# Editing a minibinder against a Rhodanobacteraceae protein

The target is a polyketide cyclase/dehydrase/lipid transport protein from Rhodanobacteraceae.

Target sequence: MFVPRSPEQVFDMLDDFSVTPKWLDRCIRFQKHQPGPNEVGDAVRYVYLDGLRLGVMEGIITARCRAEHLSCQYADRKMTVSIAFRMRPRGPGTYLTHNVDILPKGFLARLMAPLIRRTLSAQTTSAMVRLRDCLLHIPLHHS

Starting binder sequence: MSEREELFKELEERAEEFMKLIDKSDNYEEDFKEIIKEAIREFVEIIKKSSDEERVKIAEELLYFLGFIFRDDKKLAEAAEKFLGEFN

All structures and outcomes here are model predictions, untested by experiment.

## Mutant 1

Q: Leu62, in binder helix 3, rests against the target's Leu108 and Met112. What is the expected effect of p.Leu62Val on binding?

A: It is expected to diminish binding, so the starting design remains the current lead. Val62 only grazes Leu108. Binder Phe43 picks up contacts with this patch, but binder Glu61 loses its hydrogen bond to the backbone of target Phe107. Valine is probably too short to fill leucine's place.

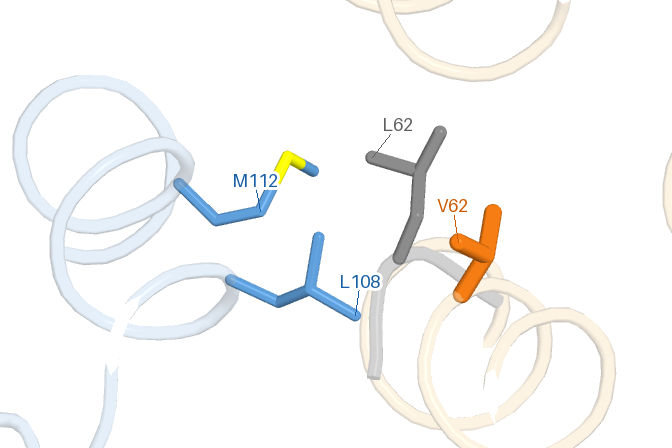
The p.Leu62Val edit, with the old side chain in gray, the new one in orange, and target Leu108 and Met112 in blue. Dashes in these pictures mark polar contacts in a single prediction; the text follows the consensus of the predictions, so the two can differ.

## Mutant 2

Q: Binder Ile35, in helix 2, touches target Leu115. Binder Arg71, in a loop, forms a salt bridge with target Asp50 and touches Arg26 and Gln123. Would swapping the current lead for p.Ile35Val/p.Arg71Lys improve binding?

A: No, a setback is predicted, and neither edit is kept. Val35 still touches Leu115, but Lys71 retains only Gln123, and binder Phe68 loses target Leu120. The missing salt bridge may contribute, though the edits are not separated.

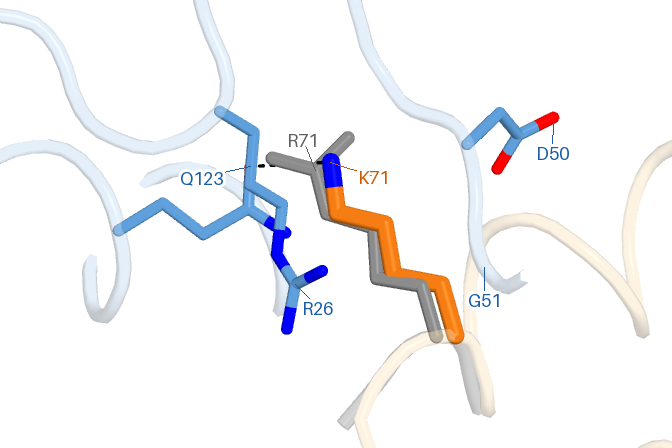
The p.Arg71Lys edit beside target Arg26, Asp50, Gly51 and Gln123.

## Mutant 3

Q: Phe32, in binder helix 2, lies against target Leu115 and Arg118. Would p.Phe32Leu bind less well than the current lead?

A: Yes, it is predicted to bind far less well, and it is dropped. The model cannot place this binder reliably. Leucine is still hydrophobic, which suggests that the ring's size and flat face matter against this target helix.

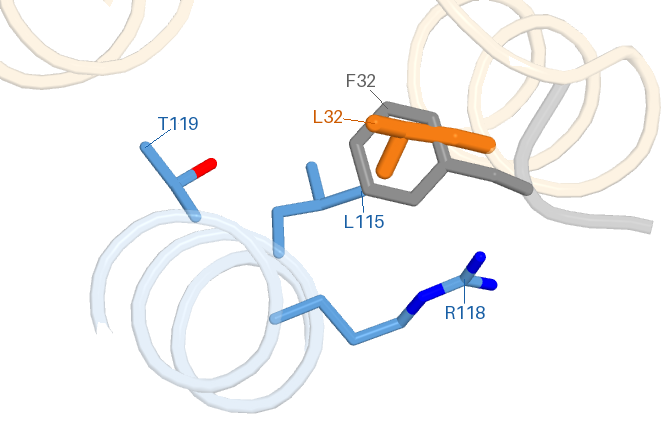
The p.Phe32Leu edit with target Leu115, Arg118 and Thr119.

## Mutant 4

Q: Glu61, in binder helix 3, hydrogen-bonds to the backbone of target Phe107 and Leu108 and touches Lys78 and Gly106. Binder Arg71 pairs with target Asp50. Does p.Glu61Phe/p.Arg71Tyr make a weaker binder?

A: Yes, a much weaker one is predicted, and the current lead stands. No dependable bound arrangement emerges. Phenylalanine cannot make glutamate's hydrogen bonds and tyrosine lacks arginine's charge, so either edit could be responsible.

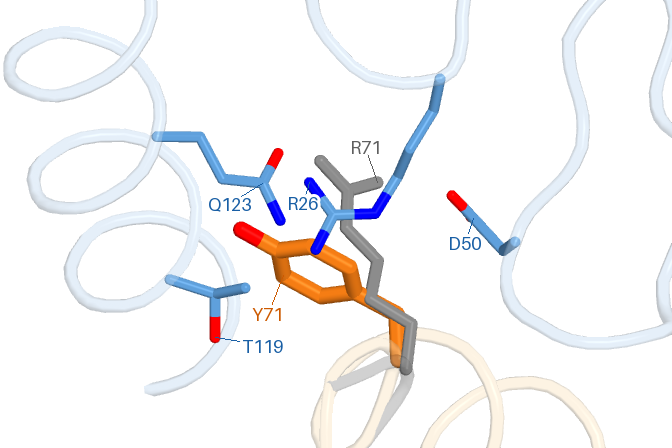
The p.Arg71Tyr edit, laid onto the earlier design's pose, with target Arg26, Asp50, Thr119 and Gln123.

## Mutant 5

Q: In binder helix 3, Phe65 contacts target Lys78, Met79, Pro104, Met112 and Ile116, while Phe68 contacts target Met79, Ile116, Thr119 and Leu120. How is p.Phe65Asn/p.Phe68Leu expected to affect binding?

A: It is expected to diminish binding greatly and is discarded. The complex is too uncertain to show new contacts. Removing both rings plausibly leaves a largely hydrophobic surface poorly covered.

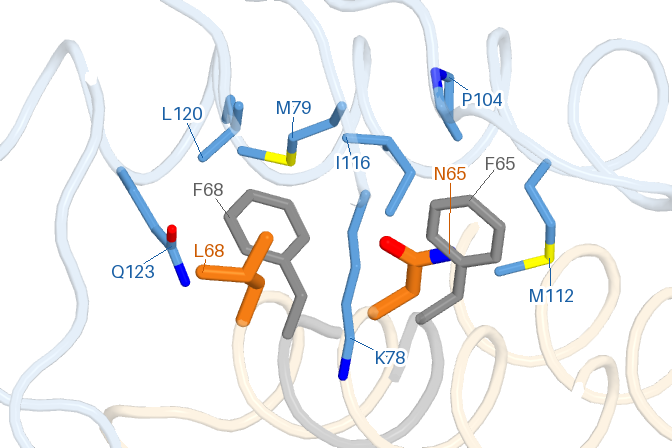
The p.Phe65Asn/p.Phe68Leu edits among target residues including Met79, Met112, Ile116 and Leu120.

## Mutant 6

Q: Binder Glu61 holds the target loop through the backbone of Phe107 and Leu108. Would p.Glu61Met improve on the current lead?

A: No, the model predicts a large setback, so glutamate stays. The binder has no reliable position on the target. Methionine is similar in length but has no carboxylate, which points to the backbone hydrogen bonds as an anchor.

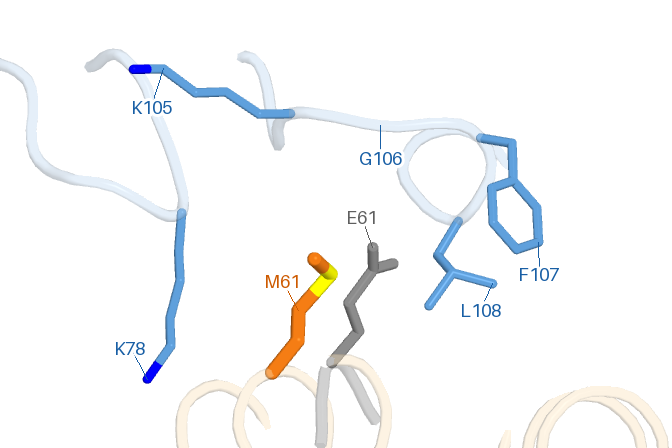
The p.Glu61Met edit beside target Lys78 and the loop from Lys105 to Leu108.

## Mutant 7

Q: Ile35, in binder helix 2, touches target Leu115. Would p.Ile35Phe bind less well than the current lead?

A: No, it is predicted to bind about as well, and it is not adopted. Phe35 keeps Leu115 and also reaches target Pro114. Extra hydrophobic contact here appears to be worth little.

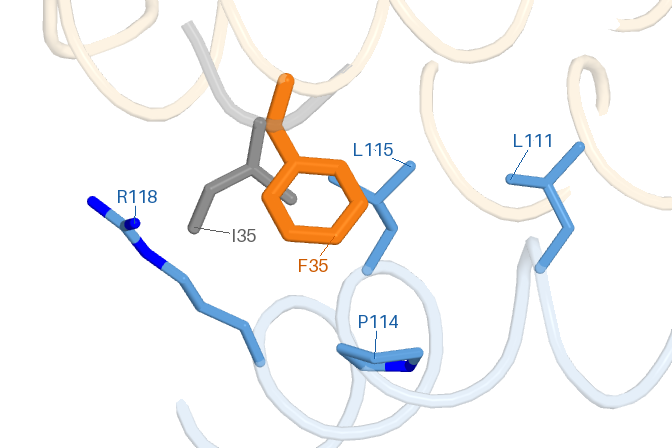
The p.Ile35Phe edit with target Leu111, Pro114, Leu115 and Arg118.

## Mutant 8

Q: Binder Phe68 sits against target Met79, Ile116, Thr119 and Leu120. Does p.Phe68Trp weaken the binder?

A: It is modelled as equivalent, and the current lead is unchanged. Trp68 gives up Thr119 but reaches target Tyr48 and Met57 and hydrogen-bonds to Asp50. Binder Glu81 also pairs with target Arg53. There seems to be room for a larger ring, although the added contacts bring no clear gain.

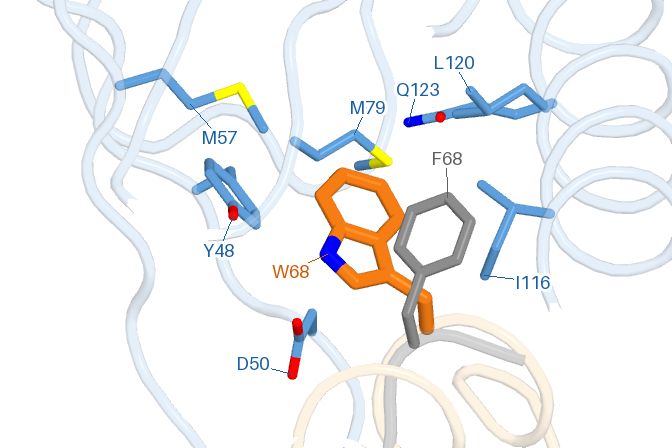
The p.Phe68Trp edit among target residues including Tyr48, Asp50, Met57 and Ile116.

## Mutant 9

Q: The binder's loop residues Glu29 and Arg71 form salt bridges with target Arg118 and Asp50, respectively. What effect is expected from p.Glu29Tyr/p.Arg71Ser?

A: Binding is expected to fall sharply, and both edits are dropped. Tyr29 only brushes Arg118, while Ser71 hydrogen-bonds to target Arg26 and Gln123. Both salt bridges vanish, as do the hydrogen bonds from binder Glu61 to the target backbone. These losses probably outweigh the new bonds, including a bridge from binder Glu81 to target Arg53.

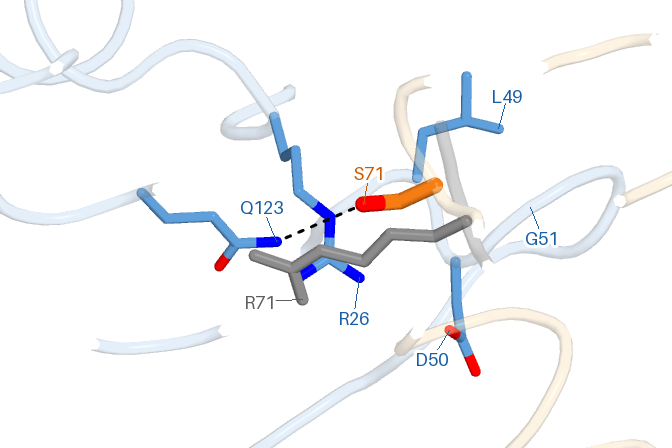
The p.Arg71Ser edit with target Arg26, Leu49, Asp50, Gly51 and Gln123.

## Mutant 10

Q: Lys57 and Glu60, in binder helix 3, make no consistent contact with the target. Would swapping the current lead for p.Lys57Glu/p.Glu60Asp improve binding?

A: Yes, an improvement is predicted, and this becomes the current lead. Glu57 lies against target Phe107, and Asp60 forms a salt bridge with target Lys78. Binder Arg71 gains a backbone hydrogen bond with target Gly51 but no longer packs against Gln123. Recruiting two idle positions probably helps, though their shares are unknown.

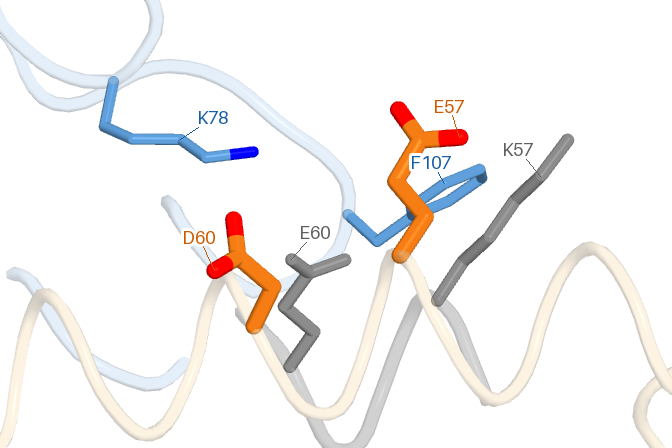
The p.Lys57Glu/p.Glu60Asp edits with target Lys78 and Phe107.

## Mutant 11

Q: Tyr64, in binder helix 3, hydrogen-bonds to target Asp76 and touches Lys78 and Met79. Binder Arg71 engages target Arg26, Asp50, Gly51 and Gln123. Would p.Tyr64Lys/p.Arg71Ala bind less well than the current lead?

A: Yes, less well according to the model, so it is set aside. Lys64 merely skims target Asp50, and Ala71 keeps only Arg26. Binder Asp60 switches from target Lys78 to Arg53, leaving Lys78 to binder Glu61. Losing either the tyrosine's contacts or the arginine's could explain the decline.

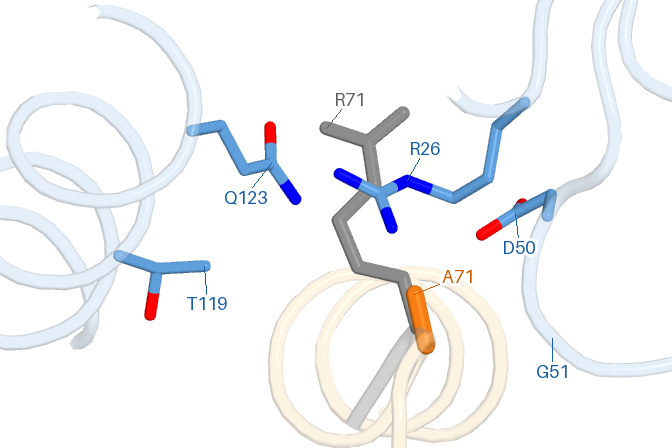
The p.Arg71Ala edit with target Arg26, Asp50, Gly51, Thr119 and Gln123.

## Mutant 12

Q: Binder Ile35 touches target Leu115, while Gly67, in binder helix 3, hardly reaches target Asp50 and Gly51. What is the expected effect of p.Ile35Glu/p.Gly67Ser?

A: It is expected to enhance binding, and both edits join the current lead. Ser67 meets target Arg53, while Glu35 has only glancing contact with Leu115 and Arg118. Binder Ile69 and Arg71 gain packing against target Ile116 and Gln123, respectively. Serine may fill a small gap, and glutamate may suit the positive charge of Arg118, but neither is tested alone.

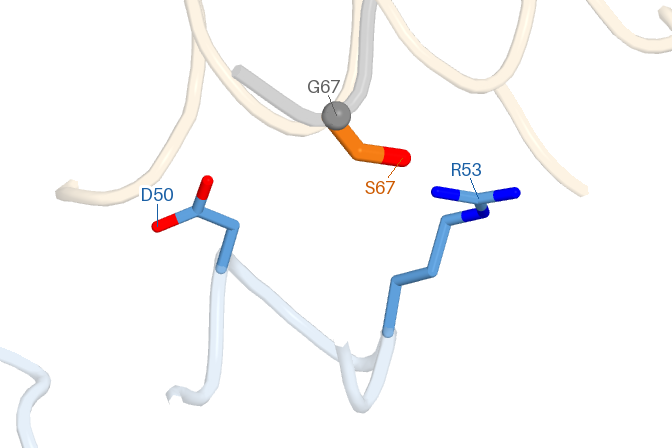
The p.Gly67Ser edit with target Asp50 and Arg53.

## Mutant 13

Q: Binder Glu61 still bonds to the backbone of target Phe107 and Leu108, and binder Phe68 covers target Ile116, Thr119 and Leu120. Would p.Glu61Arg/p.Phe68Val improve on the current lead?

A: No, a severe setback is predicted, and the pair is rejected. The model finds no trustworthy docking. Arginine cannot replace glutamate as a hydrogen-bond acceptor and brings positive charge near target Lys78, while valine covers less surface than a ring. Both may contribute.

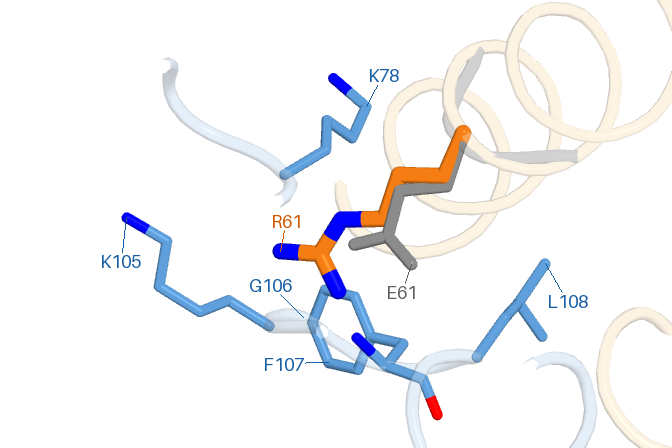
The p.Glu61Arg edit, laid onto the earlier design's pose, with target Lys78 and Lys105 through Leu108.

## Mutant 14

Q: In the current lead, binder Phe65 rests on target Met112 and Ile116. Does p.Phe65His make a weaker binder?

A: It is predicted to be stronger, in fact, and becomes the current lead. His65 touches the same two residues. Binder Phe68 gains target Asp50 and Gln123, while binder Ile69 loses target Leu115. The contacts at position 65 do not explain the gain, though a smaller, more polar ring may let its neighbours settle differently.

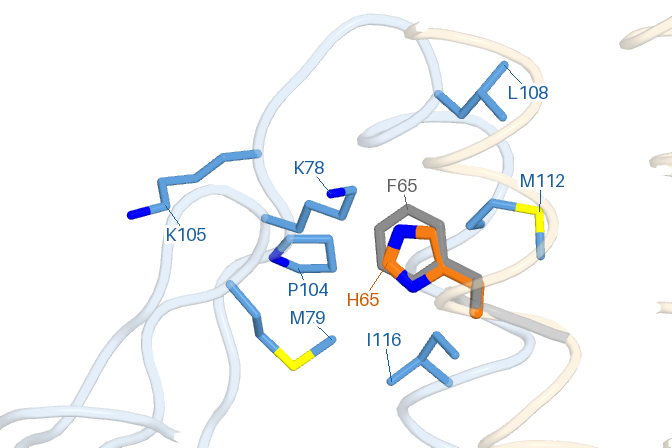
The p.Phe65His edit among target residues including Lys78, Met79, Met112 and Ile116.

## Mutant 15

Q: Glu78, in binder helix 4, leans on target Leu52. How is p.Glu78Ser expected to affect binding?

A: It is expected to have essentially no effect, and glutamate is retained. The shorter Ser78 scarcely reaches Leu52, so this contact probably contributes little.

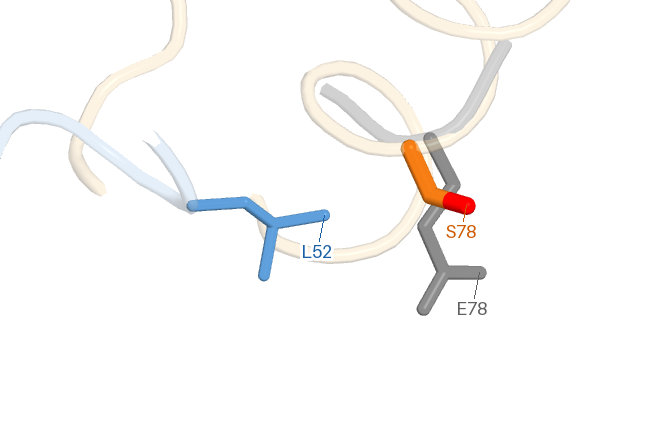
The p.Glu78Ser edit beside target Leu52.

## Mutant 16

Q: Ile36, in binder helix 2, touches target Leu115, and binder Arg71 now lies against target Asp50 and Gln123. Would swapping the current lead for p.Ile36Leu/p.Arg71Lys improve binding?

A: No, it is predicted to be a lateral change and is not carried forward. Both new residues keep the old partners. Binder Glu35 gains target Leu115, and binder Ile69 loses target Ile116. Unlike in mutant 2, Arg71 has no salt bridge to lose, which may be why lysine is tolerated here.

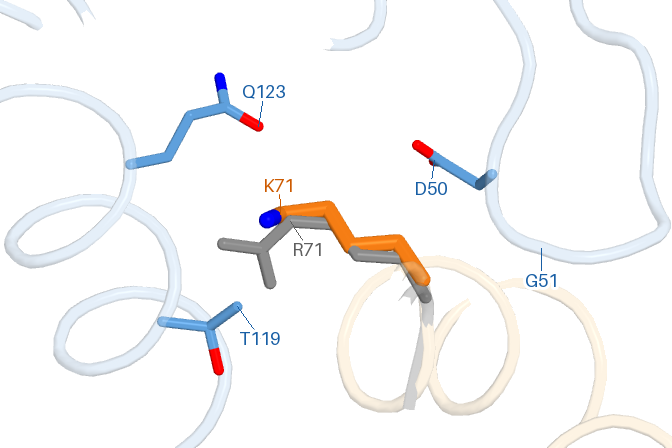
The p.Arg71Lys edit with target Asp50, Gly51, Thr119 and Gln123.

## Mutant 17

Q: Binder Glu61 bonds to the backbone of target Phe107 and Leu108, and Ile69, in binder helix 3, touches target Ile116. Would p.Glu61Leu/p.Ile69Pro bind less well than the current lead?

A: Yes, far less well in the prediction, so the current lead stays. How this mutant would sit on the target is unresolved. Leucine cannot make glutamate's hydrogen bonds, and proline may distort the helix.

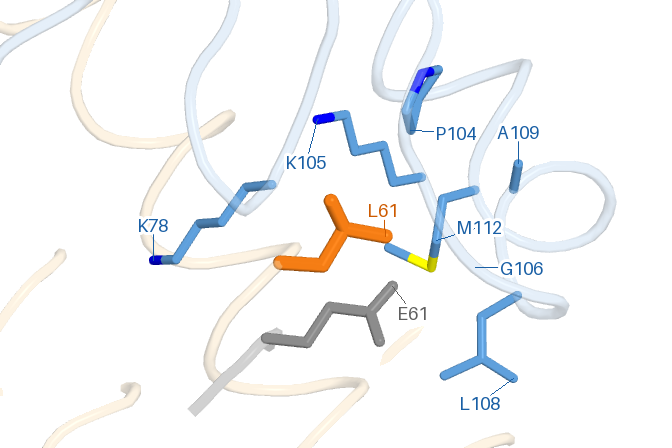
The p.Glu61Leu edit among target residues including Lys78, Gly106, Leu108 and Met112.

## What this target wants from a binder

The best design overall is mutant 14, which carries p.Ile35Glu/p.Lys57Glu/p.Glu60Asp/p.Phe65His/p.Gly67Ser. It is predicted to bind far better than the starting design, and its interface is modelled with confidence.

Final binder sequence: MSEREELFKELEERAEEFMKLIDKSDNYEEDFKEEIKEAIREFVEIIKKSSDEERVEIADELLYHLSFIFRDDKKLAEAAEKFLGEFN

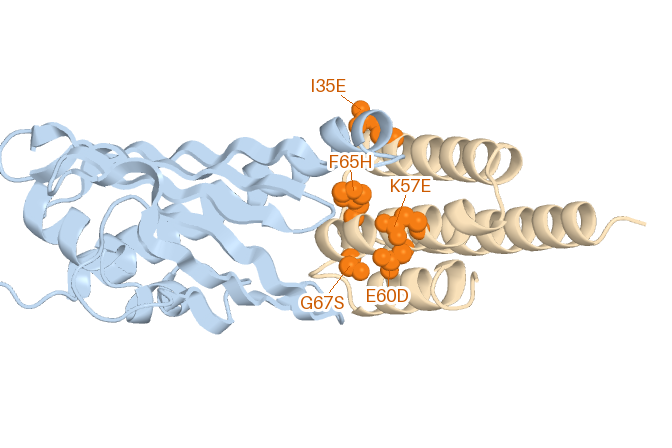
The final complex, with the target in pale blue, the binder in pale orange, and side chains that differ from the start as orange spheres.

The predictions most clearly favor three binder residues: Glu61, bonding to the backbone of target Phe107 and Leu108; Phe32, lying against target Leu115 and Arg118; and Leu62, filling the space by target Leu108 and Met112. They also favor rings along binder helix 3. Tyr64 bonds to target Asp76, histidine does better than phenylalanine at 65, and phenylalanine or tryptophan serves at 68.

Around this core, they favor binder Glu57 together with Asp60, facing target Phe107, Lys78 and Arg53, and binder Glu35 together with Ser67. Binder positions 35 and 78 appear permissive, and the final design tolerates Leu36 combined with Lys71.

The predictions argue against replacing binder Glu61, since every mutant that does so fares far worse, and against shrinking Phe32 or Leu62. On the weaker evidence of paired edits, they also discourage removing the rings at binder positions 64, 65 and 68, removing the charges at 29 and 71, and placing proline at 69.